User: What surface of the killer suppression protein HigA does this 73-residue minibinder cover?

Target: MEIDFLIAKDKVFFEDFKQVTKTCGPENSKKLKNRLDDLDAAQSMEDMRKLPGHWEELKNKRAGQFSARLHGGMRLIVMPQKHPPPTKPDGGLDWSAIDSIYIVEMVDYHD

Starting binder: MKTFIQSIIDKETNEVVGKIEIDVDESYSDEKEMEYLKKPMAMIGVKEEDITFDGKKYTGPLNDLYNVIVEEV

The predicted pose of the binder on its target:
């Protein structure tokens, strides 16, 4: 699917395997590469449901964003490029209608 | 529909480092439009209590590096 970066200059870091390894460790850099390759190959966010990473919708003030697990407590955050994001009648995101995303950030969750 | 651009601005350089295009229903009252535009600011990390409006644009701090500005195209 179409992938871009919410903060344009972050592309340099996210695509630099050596810098990600140096900053976050080798397990997180490997997982990040795998998540990015899977996103690139997918037709929509719906394809991510059957792939590694436990992709899920975030809630509360992050509602409209998705997270995937990396290594340890580290998560990859992405969001639809279109706002408002497409939704189903029940109010949840329509994953099959999301085919263009921003990479937002990596976040370390302690939970 | 009317279109706003949400811009992420580097505080030191004043460069735009990211953008989100936001479509808003033209039938919204000014108050409903304001509440609607605060949501995507909050989604990326701007505290709603820190958002100000000067009659033209919405502004809020994102973090130590970036501010967020929302303005109609």
């Amino acid at each position: 699917m179409e992938i871009d970066f919410l903060i344009a200059k972050d592309k340099v870091f996210f695509e630099d395997f050596k810098q990600v390894t140096k900053t976050c460790g080798p397990e997180n850099s490997k997982k990040l590469k795998n998540r990015l390759d899977d996103l690139d190959a997918a037709q929509s966010m719906e394809d991510m449901r059957k792939l590694p990473g436990h992709w899920e919708e975030l809630k509360n003030k992050r509602a409209g964003q998705f997270s995937a697990r990396l290594h340890g407590g580290m998560r990859l955050i992405v969001m639809p490029q279109k706002h408002p994001p497409p939704t189903k009648p029940d109010g949840g995101l329509d994953w099959s209608a999301i085919d263009s995303i921003y990479i937002v950030e990596m976040v370390d969750y302690h939970d | 529909m009317k279109t706003f651009i949400q811009s992420i601005i580097d505080k030191e350089t004043n460069e735009v480092v990211g953008k989100i295009e936001i479509d808003v229903d033209e039938s919204y009252s000014d108050e409903k439009e304001m509440e609607y535009l605060k949501k995507p600011m909050a989604m990326i990390g701007v505290k709603e209590e820190d958002i100000t409006f000067d009659g033209k644009k919405y502004t809020g701090p994102l973090n130590d590096l970036y501010n967020v500005i929302v303005e109609e195209v």

Expert: It covers a hydrophobic patch formed by target Leu6, Ile7 and Met79, bordered by Lys9, Gln65, Tyr102 and the loop carrying His83 and Pro84. All structures and effects on binding discussed here are computed predictions, with none measured.

User: Each step starts from the best design so far. The first is Met43Phe. The binder's helical Met43 lies against target Arg62, Gly64, Gln65 and Met79, with a backbone hydrogen bond to Gln65. Is predicted binding lower or higher?

Expert: Much lower, and the binder can no longer be placed reliably. A rigid ring probably cannot follow a surface that flexible methionine fits.

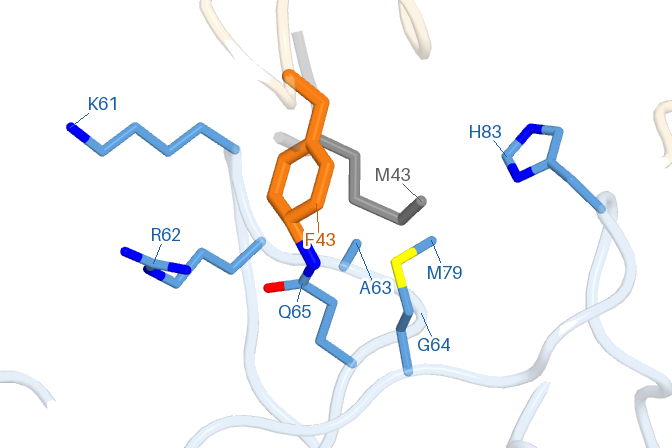
Met43Phe near target Arg62, Gln65 and Met79, with the old side chain gray, the new one orange and target residues blue. Each close-up shows one of several predicted models, with close polar atoms joined by dashes; the text follows the consensus of the predictions, so the two can differ.

User: Binder Ile8 touches target Leu6 and Ile7, Asp10 forms a salt bridge with target Lys9, Val17 meets target Ile7 and Ala8, and Ile22 meets target His83. Is Ile8Val+Asp10Lys+Val17Ala+Ile22Val worth synthesizing for tighter binding?

Expert: No, it is predicted to bind worse, with uncertain contacts. Smaller side chains and a lysine facing target Lys9 could both hurt.

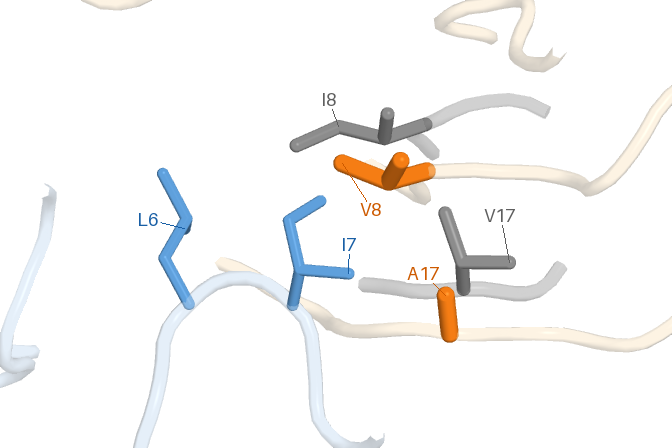
Val17Ala and Ile8Val beside target Leu6 and Ile7.

User: Met43Asp+Phe53Asp+Leu65Lys+Tyr66Asn replaces that same methionine, two loop residues without lasting target contacts, and Tyr66, which rests on target Ile7 and Lys9. Would modelled binding get stronger?

Expert: No, it would weaken greatly, leaving no trustworthy arrangement. Four polar replacements may disrupt both the interface and the binder's fold.

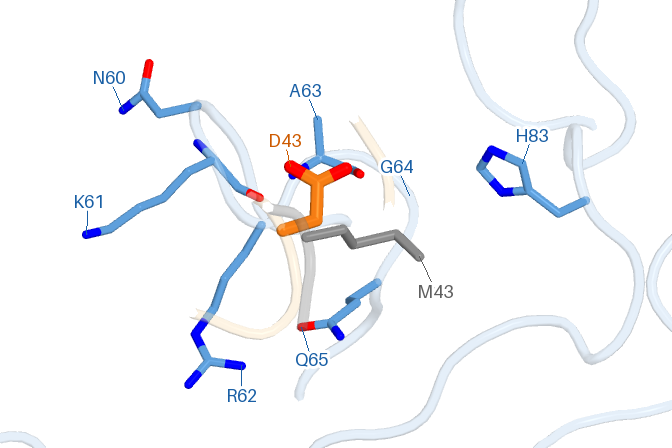
Met43Asp laid onto the earlier design's pose, near target Arg62, Gly64 and Gln65.

User: Binder Thr3, on the first strand, makes no consistent target contact. Does Thr3Lys reduce binding?

Expert: No, predicted binding holds. The lysine also stays clear of the target, which probably explains it. The starting design remains the best so far.

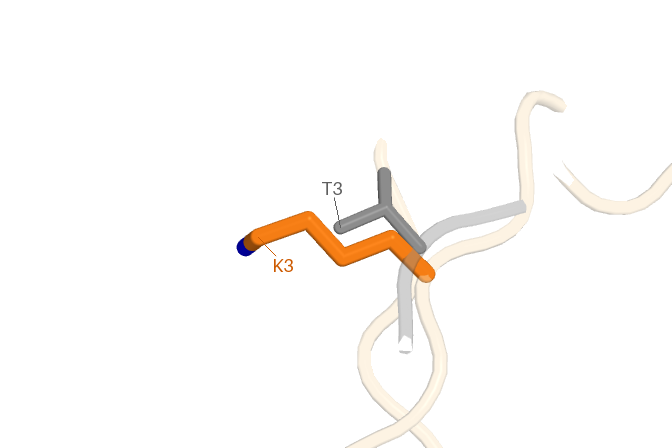
Thr3Lys, with no target residue close enough to draw.

User: Binder Gly18 and Ala42 graze target Leu6 and Lys61 respectively, Tyr36 meets target Pro84, and Ile44 meets target Leu6 and Met79. Is expected binding lower or higher after Gly18Ser+Tyr36Pro+Ala42Glu+Ile44Leu?

Expert: Far lower, and no dependable complex emerges. Proline may distort the binder's helix, though any of these swaps could contribute.

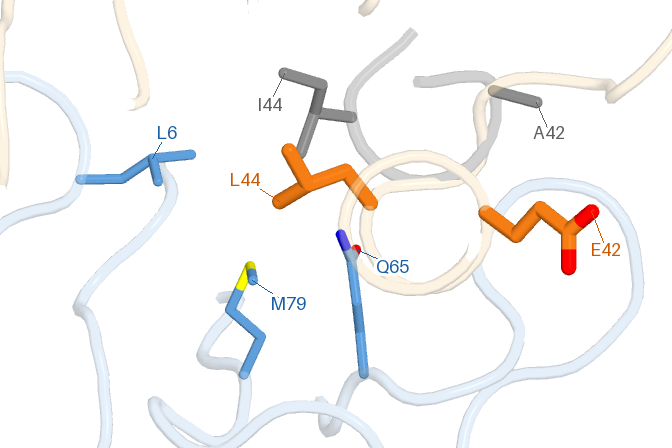
Ile44Leu and Ala42Glu with target Leu6, Gln65 and Met79.

User: Binder Ile20 and Ile44 both cover target Leu6 and Met79, while binder Pro40 and the backbone of Asp23 engage target His83. Is Ile20Val+Asp23Leu+Pro40Ala+Ile44Thr worth making for tighter binding?

Expert: No, it is expected to bind far worse, and its placement is unclear. Shrinking both isoleucines, and making one polar, plausibly leaves the hydrophobic patch poorly covered.

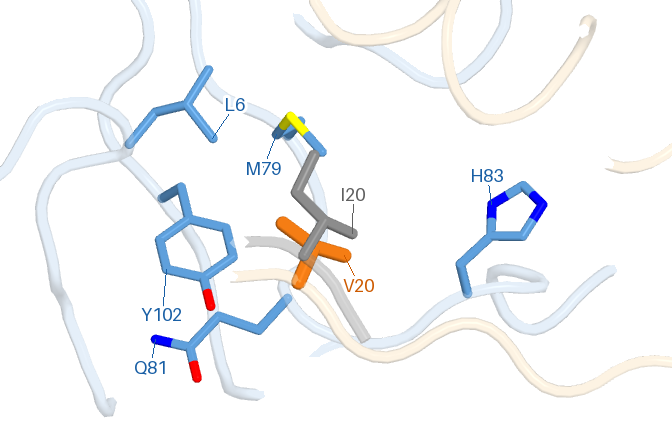
Ile20Val near target Leu6, Met79 and His83.

User: If the binder carried only Ile44Leu, at that helix position over target Leu6 and Met79, would binding get stronger?

Expert: No, it is predicted to weaken instead. Leucine keeps target Leu6 but loses Met79. The two side chains are equal in size, so shape seems to matter here.

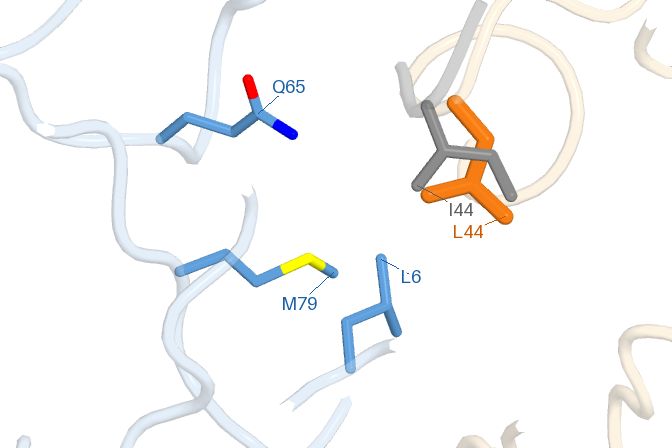
Ile44Leu beside target Leu6, Gln65 and Met79.

User: Pro40, in the binder's helix, leans on target His83. Does Pro40Val reduce binding?

Expert: No, it greatly increases predicted binding, and this becomes the best design so far. Val40 itself has no persistent target contact, but binder Ile20 and Met43 now both reach target His83. Removing proline may let the helix settle and bring these residues closer to the histidine.

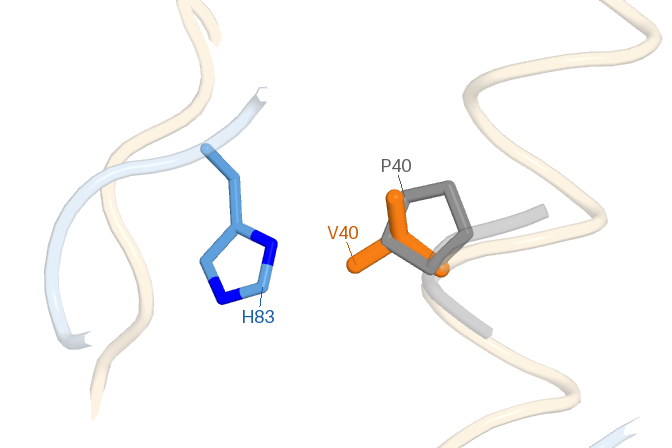
Pro40Val with target His83.

User: With Val40 carried forward, binder Ile22 only brushes target His83, and loop residue Glu26 has no regular partner. Met43 meets target Gly64, Gln65, Met79 and His83, while Tyr66 touches target Ile7 and hydrogen-bonds to Lys9. Is predicted binding lower or higher after Ile22Val+Glu26Ile+Met43Asp+Tyr66Asn?

Expert: Much lower, with no reliable contacts to inspect. Met43Asp and Tyr66Asn also featured in an earlier large loss, suggesting that their nonpolar surface is missed, but neither swap is tested alone.

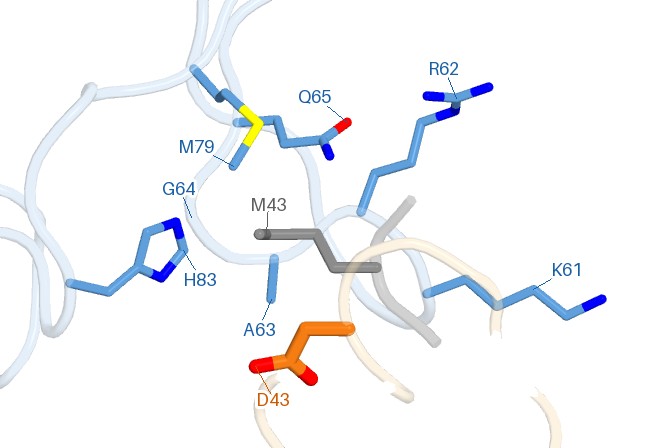
Met43Asp among target Gly64, Gln65, Met79 and His83.

User: Binder Glu21, on the second strand, skims target Gln81 and His83. Is Glu21Ile worth synthesizing for tighter binding?

Expert: Probably not; computed binding looks unchanged, so Glu21 stays. Isoleucine skims the same residues, apparently too peripheral for hydrophobicity to help.

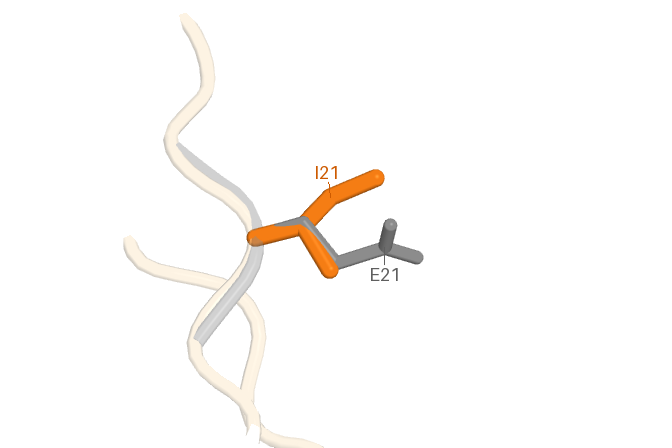
Glu21Ile, with no target residue near enough to show.

User: Ile20Phe+Glu21Pro+Asp23Asn+Tyr66Phe changes that position too. Binder Ile20 now touches target Leu6, Met79 and His83, Asp23 pairs its backbone with target His83, and Tyr66 meets target Ile7 and Lys9. Would modelled binding strengthen?

Expert: No, it would fall sharply, and the binder's position becomes uncertain. Phenylalanine may crowd position 20, and proline, lacking a backbone hydrogen-bond donor, may disturb the strand. Their separate effects are unknown.

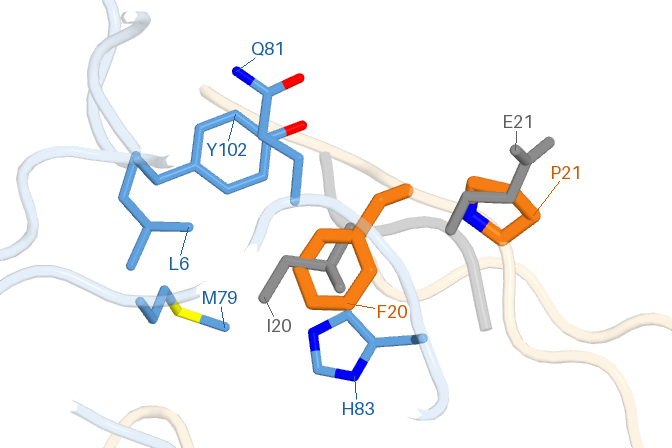
Ile20Phe and Glu21Pro near target Leu6, Met79, Gln81 and His83.

User: Binder Glu48 sits in a loop without a stable target contact. Does Glu48Asp reduce binding?

Expert: No, binding holds in the prediction, and the swap is not kept. Aspartate likewise finds no partner and preserves the charge, so the target probably sees little difference.

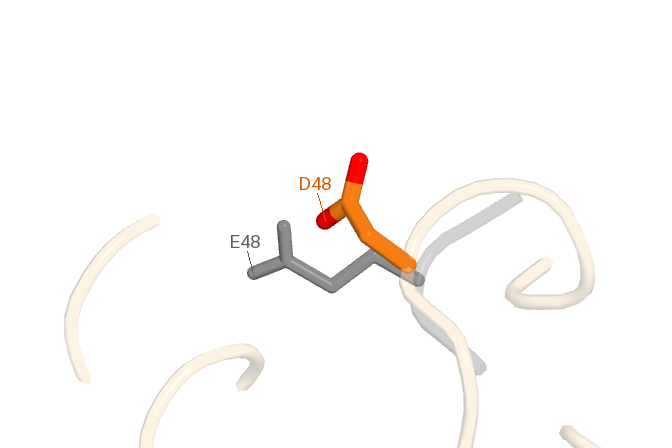
Glu48Asp, with no target residue within drawing range.

User: Binder Ile44 still sits against target Leu6 and Met79. Is predicted binding lower or higher after Ile44Val?

Expert: Lower. Valine touches both residues too, so the contacts alone do not explain it. Taken with the leucine result, this suggests that isoleucine's length and branching both contribute to the fit.

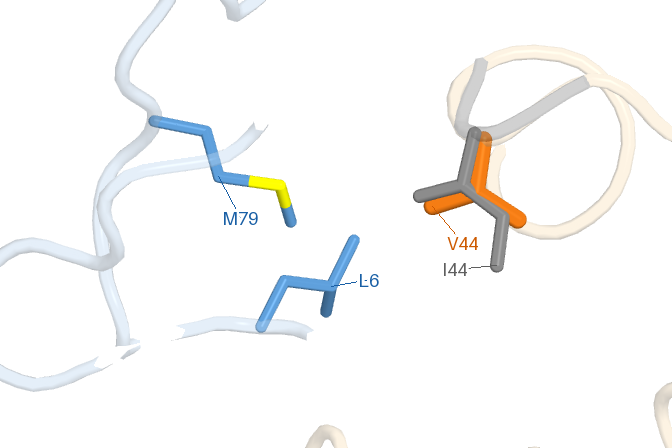
Ile44Val beside target Leu6 and Met79.

User: Binder Lys19, on the second strand, makes a backbone hydrogen bond to target Tyr102. Is Lys19Arg worth making for tighter binding?

Expert: Probably not; predicted binding is about the same, so Lys19 stays. Arginine retains the bond, which presumably depends little on the side chain.

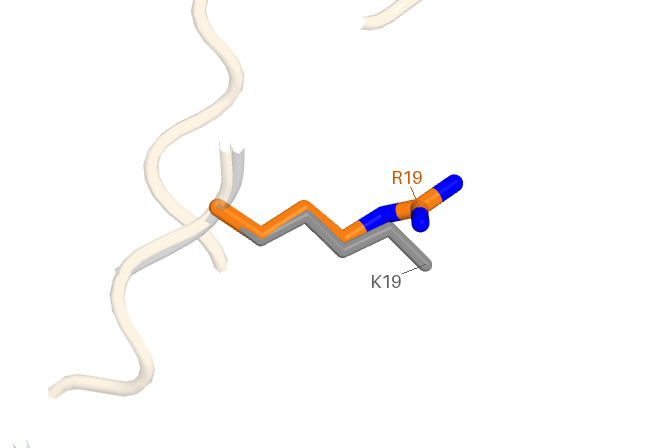
Lys19Arg, with no target residue close enough to appear.

User: Its neighbor Gly18 lightly touches target Leu6. If the binder carried Gly18Ile, would binding get stronger?

Expert: No, it is expected to weaken greatly, with no convincing bound arrangement. There is probably no room for a bulky side chain where this strand passes the target.

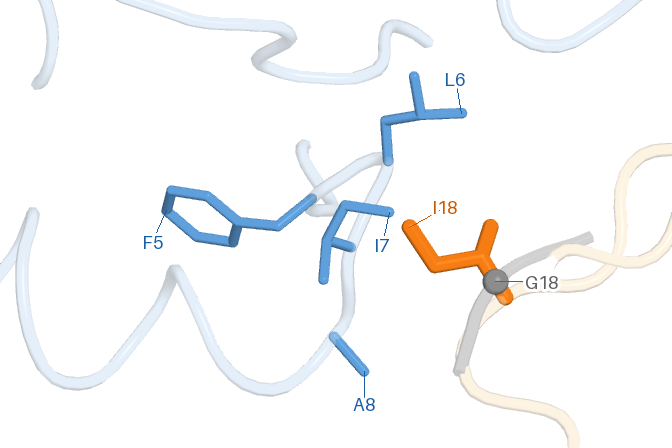
Gly18Ile laid onto the earlier design's pose, beside target Phe5, Leu6, Ile7 and Ala8.

User: Binder Thr3, Gln6 and Ser7 on the first strand, and Glu72 on the fourth, all lack sustained target contacts. Does Thr3Lys+Gln6Leu+Ser7Lys+Glu72Gln reduce binding?

Expert: No, predicted binding rises greatly, making this the best design so far. None of the new residues engages the target consistently, so direct contacts do not explain the gain. A steadier sheet or a more positive charge might contribute. Thr3Lys alone is neutral in the starting design, and no single swap can take the credit.

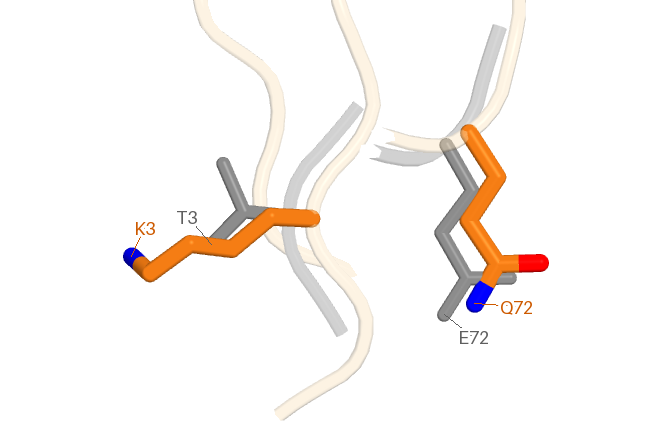
Thr3Lys and Glu72Gln, with no target residue near enough to draw.

User: Which design is best overall?

Expert: The one carrying Thr3Lys+Gln6Leu+Ser7Lys+Pro40Val+Glu72Gln. It has a confidently modelled interface and is predicted to bind far better than the start.

Final binder: MKKFILKIIDKETNEVVGKIEIDVDESYSDEKEMEYLKKVMAMIGVKEEDITFDGKKYTGPLNDLYNVIVEQV

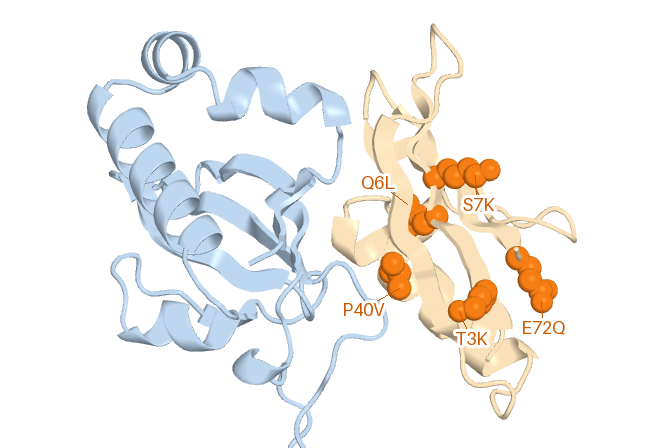
The final complex, with the target pale blue, the binder pale orange and side chains that differ from the start as orange spheres.

User: What does this target want from a binder?

Expert: The predictions favor closely fitted hydrophobic side chains. Binder Ile8, Val17 and Tyr66 cover target Ile7, binder Ile20 and Ile44 cover target Leu6 and Met79, and binder Tyr36 meets target Pro84. Binder Met43 spans target Arg62, Gly64, Gln65, Met79 and His83. Single swaps support flexible methionine over phenylalanine at 43, isoleucine over leucine or valine at 44, tiny glycine over isoleucine at 18, and valine over proline at 40.

Around these, the favored design keeps backbone hydrogen bonds from binder Val17, Lys19 and Asp23 to target Ala8, Tyr102 and His83 respectively, plus acidic Asp10 opposite target Lys9. Strand positions outside the interface can matter too. The predictions discourage bulk at binder position 18 and reshaping at 43 or 44. Less directly, the combined swaps argue against polar residues over the hydrophobic patch and new prolines in the contacting helix or strand.